# Designing a minibinder for a thioredoxin family protein

The target was a thioredoxin family protein from Synechococcales.

Target sequence: MRVVQLTLYSRVGCCLCKGLEDKLRDISWQKIHPQLDFSVKNIDGFEVTDDERARFSMEVPVLTLHSTKGSLVELPRVSPRLRGKDLAIWLHKQIQMNIERVN

Starting binder sequence: MSLREKFEKLAKKYKNVPASEGLGLAVNEILNSGEKMSIRNLKDMIEYLEDLKEEVKDKPDYVELIEELKSLLREIIKRKQ

Structure prediction before any mutation:
């Protein structure tokens, strides 16, 4: 019902971050979850709060799931070897497992 | 060979390899920040490079560069433990 935000916290020059971002942008998100909005935040940018930076800066890339009223949920780290359909299946599972906590 | 000498040799070798975005980012990140990376991210970088090797397996120079990067990352991990 509500829009669910999938956010990748990333840093410029981070190869793990770029690799994951490229894989995630190849996913047809509306097929995974029609109310899902995917975005990338620069961990060093002004749009990231001090709390977010303190939590994630040393751990990028970090994937989180949240809605406007729910708690922010940190997803498990994505294996660098996970890609394509297997990555999409894994994400669908993680979203389903955590959707109640973000609503 | 010292860690610094390995870094310098790697930088020279990369100069002659056409940039791929992933491999180029990895080289630059490791050369600039590799000693500051967490052990977890160093291990993830090794896995990332192994995956990238499959994409470039028909280019021996790229495969060799990837193996040298992995060796360097393993040495950095060893020094942190």
């Amino acid at each position: 019902m509500r829009v669910v935000q999938l956010t990748l916290y990333s840093r410029v020059g981070c190869c793990l971050c770029k690799g994951l971002e490229d894989k995630l942008r190849d996913i047809s998100w509306q097929k995974i979850h029609p109310q899902l909005d995917f975005s990338v935040k620069n961990i060093d940018g002004f749009e990231v709060t001090d709390d977010e930076r303190a939590r994630f800066s040393m751990e990028v890339p970090v994937l989180t799931l949240h809605s406007t009223k729910g708690s922010l949920v940190e997803l498990p780290r994505v294996s660098p070897r996970l890609r394509g359909k297997d990555l999409a299946i894994w994400l669908h599972k993680q979203i389903q497992m955590n959707i109640e906590r973000v609503n | 060979m010292s860690l610094r000498e390995k870094f310098e040799k790697l930088a020279k070798k990369y100069k002659n390899v056409p940039a791929s975005e992933g491999l180029g980012l990895a080289v630059n990140e490791i050369l600039n920040s590799g000693e500051k990376m967490s052990i977890r991210n160093l291990k993830d970088m090794i896995e990332y490079l192994e995956d990238l090797k499959e994409e470039v397996k028909d280019k021996p120079d790229y495969v060799e560069l990837i193996e040298e990067l992995k060796s360097l990352l393993r040495e950095i991990i060893k020094r942190k433990q």

All structures and binding outcomes described here came from computational prediction, and none was measured.

Step 1. With Asp44→Phe and Asp51→Leu, both in binder helix 3, the complex was predicted to be tighter than with the starting design. Phe44 gave up a salt bridge to target Arg77 but lay against target Leu16 and the whole Arg77–Pro80 loop segment. Leu51 traded a salt bridge to target Arg83 for packing on Pro80 and Arg81. Covering nonpolar surface probably outweighed the lost charge pairs, though neither change could be credited alone. This variant became the template, the best design so far, on which further changes were made.

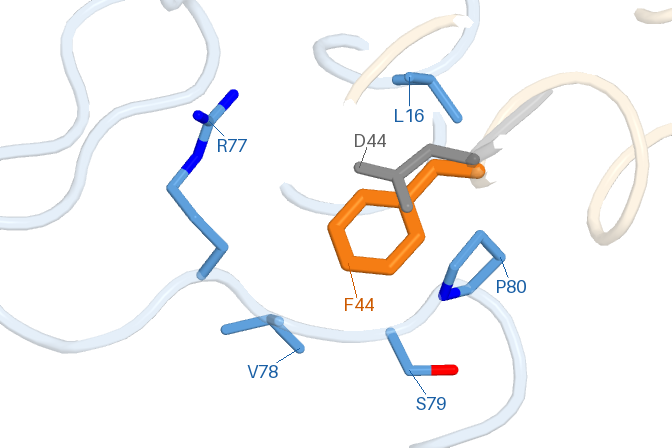
Asp44→Phe beside target Leu16 and Arg77–Pro80, with the old side chain gray, the new one orange and target residues blue. Throughout, dashed lines are the polar contacts of just the one model drawn; a bond that most other predictions lack is treated as absent in the text.

Step 2. When Leu25→Ala, Glu29→Lys and Leu51→Phe went ahead, the template was predicted to be the far better binder. The variant could not be placed reliably on the target. In the template's helix 2, Leu25 covered target Gly13, Cys15 and Lys18, while Glu29 touched target Cys14 and hydrogen-bonded to the Cys15 backbone. Alanine offers less surface, and a lysine side chain cannot accept a hydrogen bond, so either loss may have mattered.

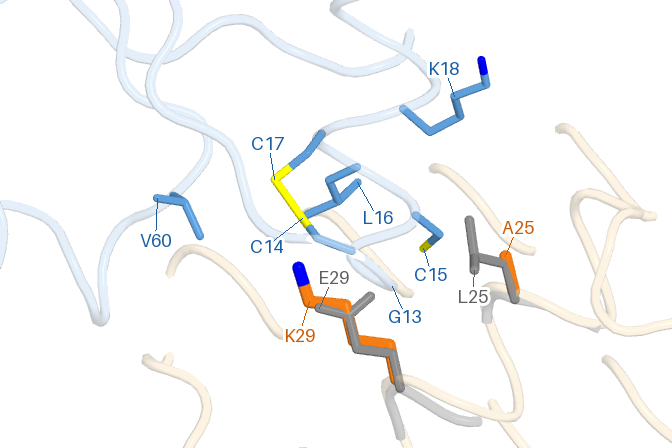
Leu25→Ala and Glu29→Lys laid onto the earlier pose, near target Gly13–Lys18 and Val60.

Step 3. Following Arg40→Lys and Tyr48→Asn in helix 3, the target was expected to be bound worse than by the template. Lys40 still touched target Arg77 but lacked arginine's salt bridge to target Glu59. Tyr48 had spanned target Cys15, Leu16 and Pro80, whereas the small, polar asparagine reached only Pro80. Both losses were plausible causes.

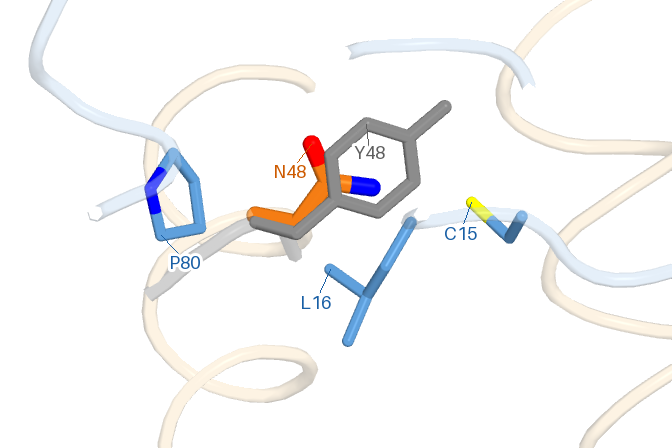
Tyr48→Asn with target Cys15, Leu16 and Pro80.

Step 4. The binder bearing Leu25→Arg and Leu51→Met formed a complex that was modelled as looser than the template's. Arg25 lost target Gly13 and Cys15, touching only the like-charged Lys18, and Met51 merely grazed target Pro80 and Arg81. These flexible side chains apparently fitted less snugly than leucine.

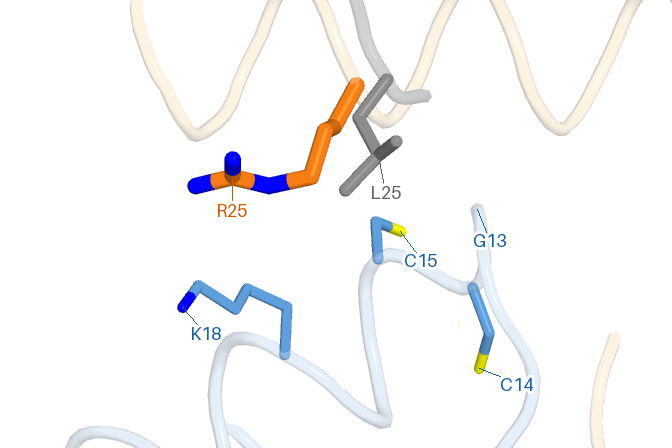
Leu25→Arg with target Gly13, Cys14, Cys15 and Lys18.

Step 5. With Ala26→Met and Glu29→Leu in helix 2, the template stayed far ahead in predicted binding. No dependable binding arrangement emerged. Ala26 had sat at the edge of target Cys15, where methionine may have lacked room, and a leucine side chain could not reproduce Glu29's hydrogen bond to the target backbone.

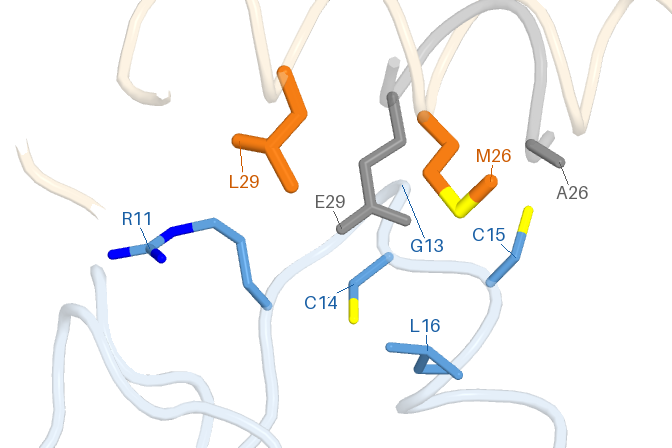
Glu29→Leu and Ala26→Met near target Arg11 and Gly13–Leu16.

Step 6. After Lys36→Ile and Met45→Leu, the target was predicted to be held less well than by the template. Ile36, in a binder loop, made firmer contact with target Met58. In helix 3, however, Met45 had rested on target Cys15 and Leu16, which Leu45 hardly reached. The shorter, branched side chain may have cost more than the loop contact gained.

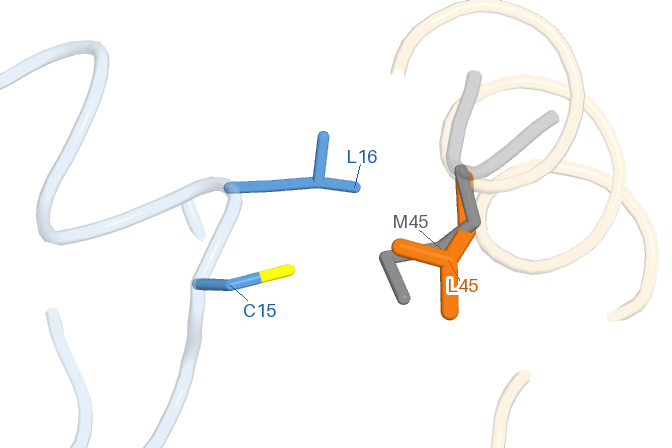
Met45→Leu with target Cys15 and Leu16.

Step 7. The complex carrying Glu29→Leu and Leu51→Tyr was computed to be much looser than the template's. The model found no convincing placement. Glu29's hydrogen-bonding group was again missing, and a bulky ring replaced the leucine that had lain on target Pro80 and Arg81. Their effects could not be separated.

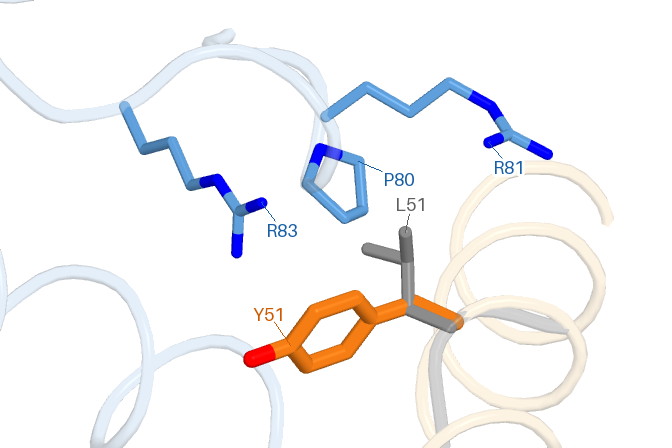
Leu51→Tyr laid onto the earlier pose, beside target Pro80, Arg81 and Arg83.

Step 8. Once Glu29→Leu, Arg40→Pro and Ile76→Arg were made, the template was the better predicted binder by a wide margin. The variant's position on the target was uncertain. Besides the loss of Glu29, proline removed the side chain that paired with target Glu59 and may have distorted helix 3. Ile76, in helix 4, had made no lasting target contact.

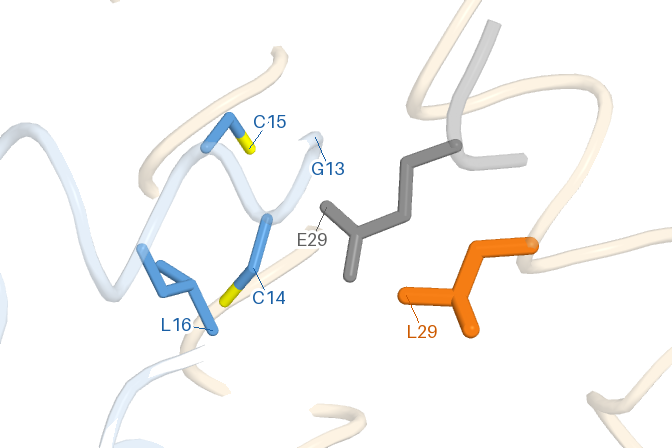
Glu29→Leu laid onto the earlier pose, beside target Gly13–Leu16.

Step 9. Following Phe44→Leu and Glu47→His in helix 3, the target was expected to be bound far worse than by the template. Leu44 kept only target Pro80, losing Leu16 and Arg77–Ser79. His47 also touched Pro80 but lacked Glu47's hydrogen bond to target Ser79. Leucine's smaller reach suggested that nonpolar character alone was not enough at position 44.

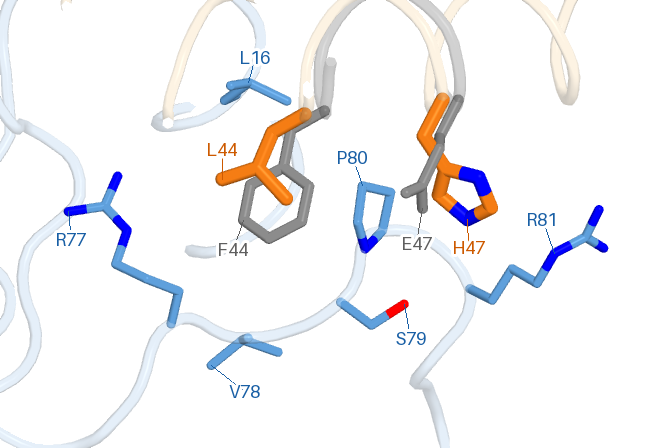
Phe44→Leu and Glu47→His with target Leu16 and Arg77–Arg81.

Step 10. With Glu21→Lys in helix 2 and Met37→Leu in a loop, the complex was predicted to be tighter than the template's. Neither position touched the target consistently before or after, so the contacts did not explain the gain. Both changes were carried into the new template.

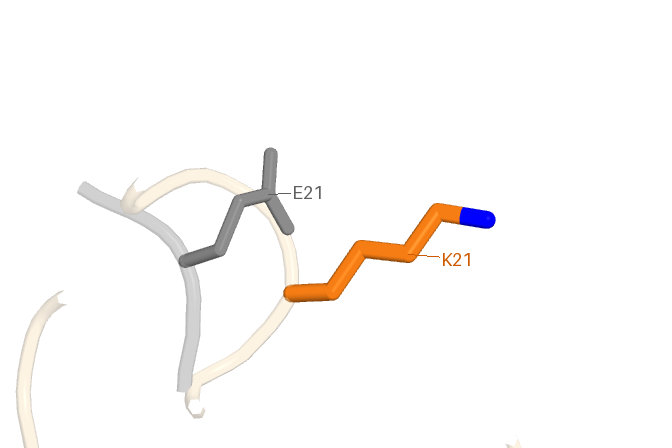
Glu21→Lys, with no target residue close enough to be drawn.

Step 11. When Ala26→Gly and Glu29→Ala went ahead, the template remained much the better binder in the predictions. No trustworthy complex was obtained. The changes removed the methyl group resting on target Cys15 and the carboxylate that bonded to its backbone. Glycine may also have destabilized helix 2.

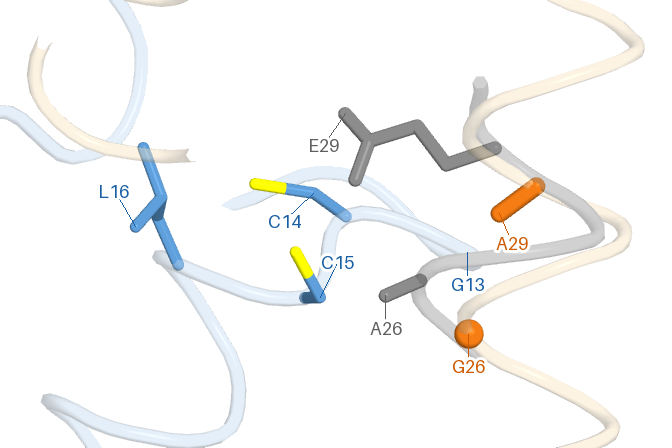
Glu29→Ala and Ala26→Gly laid onto the earlier pose, beside target Gly13–Leu16.

Step 12. After Leu25→Tyr, Phe44→Trp and Leu51→Phe, modelled binding of the target fell far below the template's. Tyr25 lost target Gly13. Trp44 reached target Pro61 but left Val78 and Ser79, and Phe51 shifted from target Pro80 toward Arg83 while keeping Arg81. The binder's Asn41 and Met45 also lost target Leu16, suggesting that the larger rings together disturbed the fit.

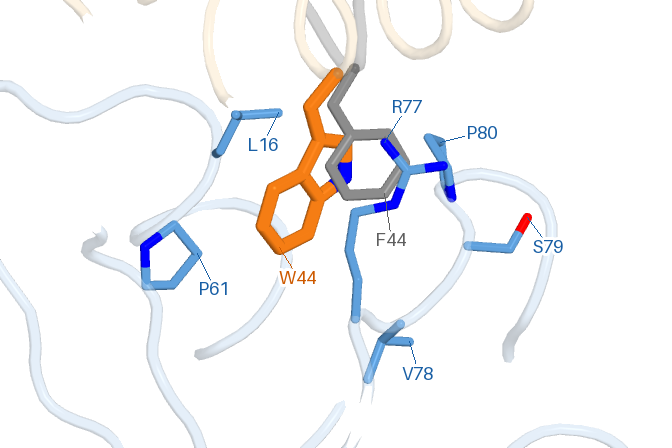
Phe44→Trp with target Leu16, Pro61 and Arg77–Pro80.

Step 13. The binder bearing Lys6→Arg in helix 1, Leu31→Glu in helix 2 and Ser33→Gly in a loop formed a tighter predicted complex than the template did. None of these positions contacted the target steadily, before or after. The binder's Lys21 now rested against target Lys18, but the contacts offered no clear explanation. This variant became the template.

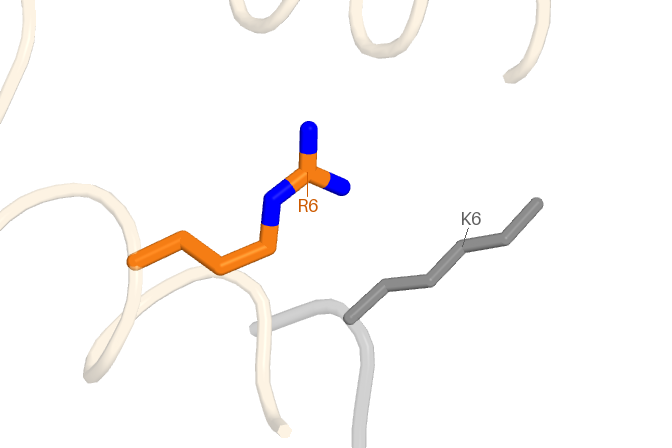
Lys6→Arg, with the old binder laid onto the new pose and no target residue close enough to be drawn.

Step 14. With Glu29→Thr and Phe44→Met in place, the template was predicted to bind far better than the variant. Thr29 kept the hydrogen bond to the backbone of target Cys15 and added one to Gly13, but lost Cys14. Met44 touched target Arg77 and Pro80 without Phe44's hold on Leu16, Val78 and Ser79. As in steps 9 and 12, the substitute seemed to match this surface less well than phenylalanine.

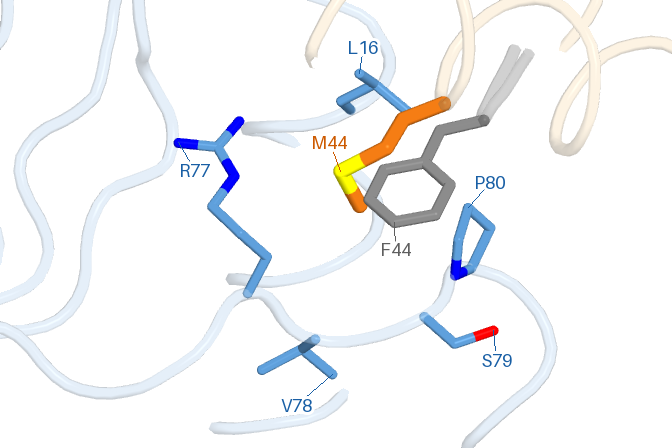
Phe44→Met with target Leu16 and Arg77–Pro80.

Step 15. Following Lys21→Gln, Asn41→Gln and Leu51→Phe, the target was expected to be bound much more weakly than by the template. Gln21 only brushed target Lys18 and Asp22. In helix 3, Gln41 kept asparagine's hydrogen bond to the backbone of target Val60 but lost Leu16, and Phe51 added target Arg81 to its Pro80 contact. The binder's Phe44 lost target Leu16 and Val78, so the larger side chains may have displaced the helix. New salt bridges from binder Glu54 and Glu55 to target Arg81 and Arg83 did not compensate.

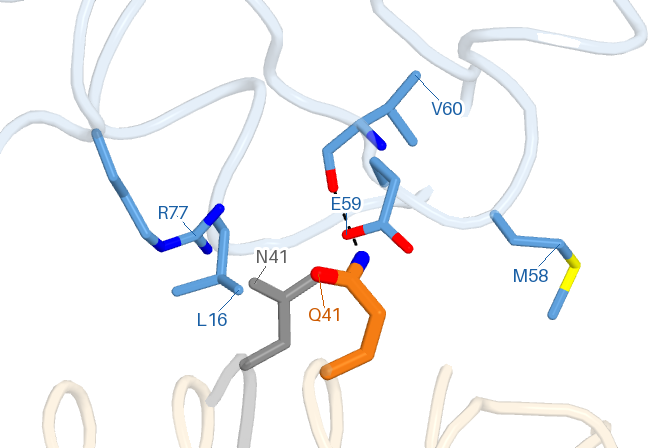
Asn41→Gln with target Leu16, Met58, Glu59, Val60 and Arg77.

Step 16. The complex carrying Leu25→Gln, Met45→Tyr and Glu47→Trp was predicted to be far looser than the template's. The model could not settle on a placement. Leu25 and Met45 had both covered target Cys15, and Glu47 had bonded to target Ser79. Added polarity at 25 or added bulk at 45 and 47 could have been responsible.

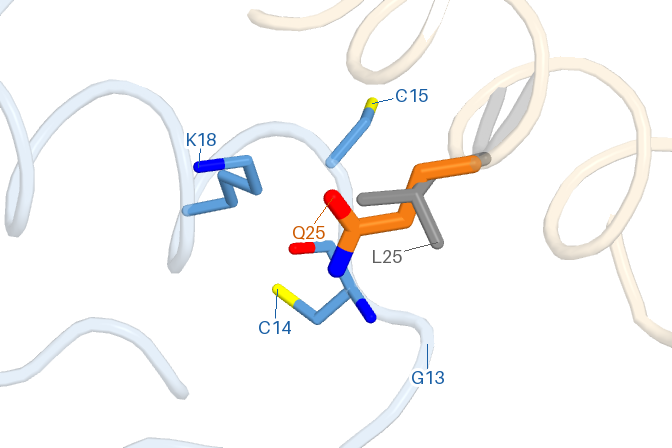
Leu25→Gln laid onto the earlier pose, near target Gly13, Cys14, Cys15 and Lys18.

The best design was the template from step 13, which combined the changes of steps 1, 10 and 13. It had a confidently modelled interface and was predicted to bind far better than the starting design.

Final binder sequence: MSLRERFEKLAKKYKNVPASKGLGLAVNEIENGGEKLSIRNLKFMIEYLELLKEEVKDKPDYVELIEELKSLLREIIKRKQ

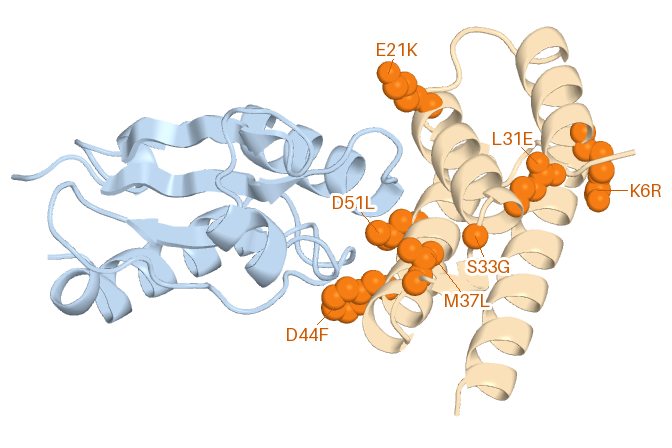
The whole final complex, with the target pale blue, the binder pale orange and side chains that differ from the start as orange spheres.

For this target, the predictions favored nonpolar coverage of Cys15, Leu16 and the Val78–Pro80 loop segment, supported by hydrogen bonds to its backbone. Every step combined changes, so the preferences at single positions remained inferences.

In binder helix 2, they favored a medium-sized nonpolar Leu25 and a small Ala26 against target Cys15, with Glu29 bonding to that residue's backbone. Every variant with a side chain unable to accept a hydrogen bond at position 29 lacked a reliable placement.

In binder helix 3, they favored the aromatic Phe44 and Tyr48 between target Leu16 and Pro80, the unbranched Met45 over Cys15 and Leu16, and a compact Leu51 on Pro80. The preferred polar residues were Arg40 for target Glu59, Asn41 for the Val60 backbone and Glu47 for Ser79.

The predictions argued against replacing Glu29, shrinking or enlarging Phe44, putting rings at 25 or 51, and giving up close packing for salt bridges to the target's arginines.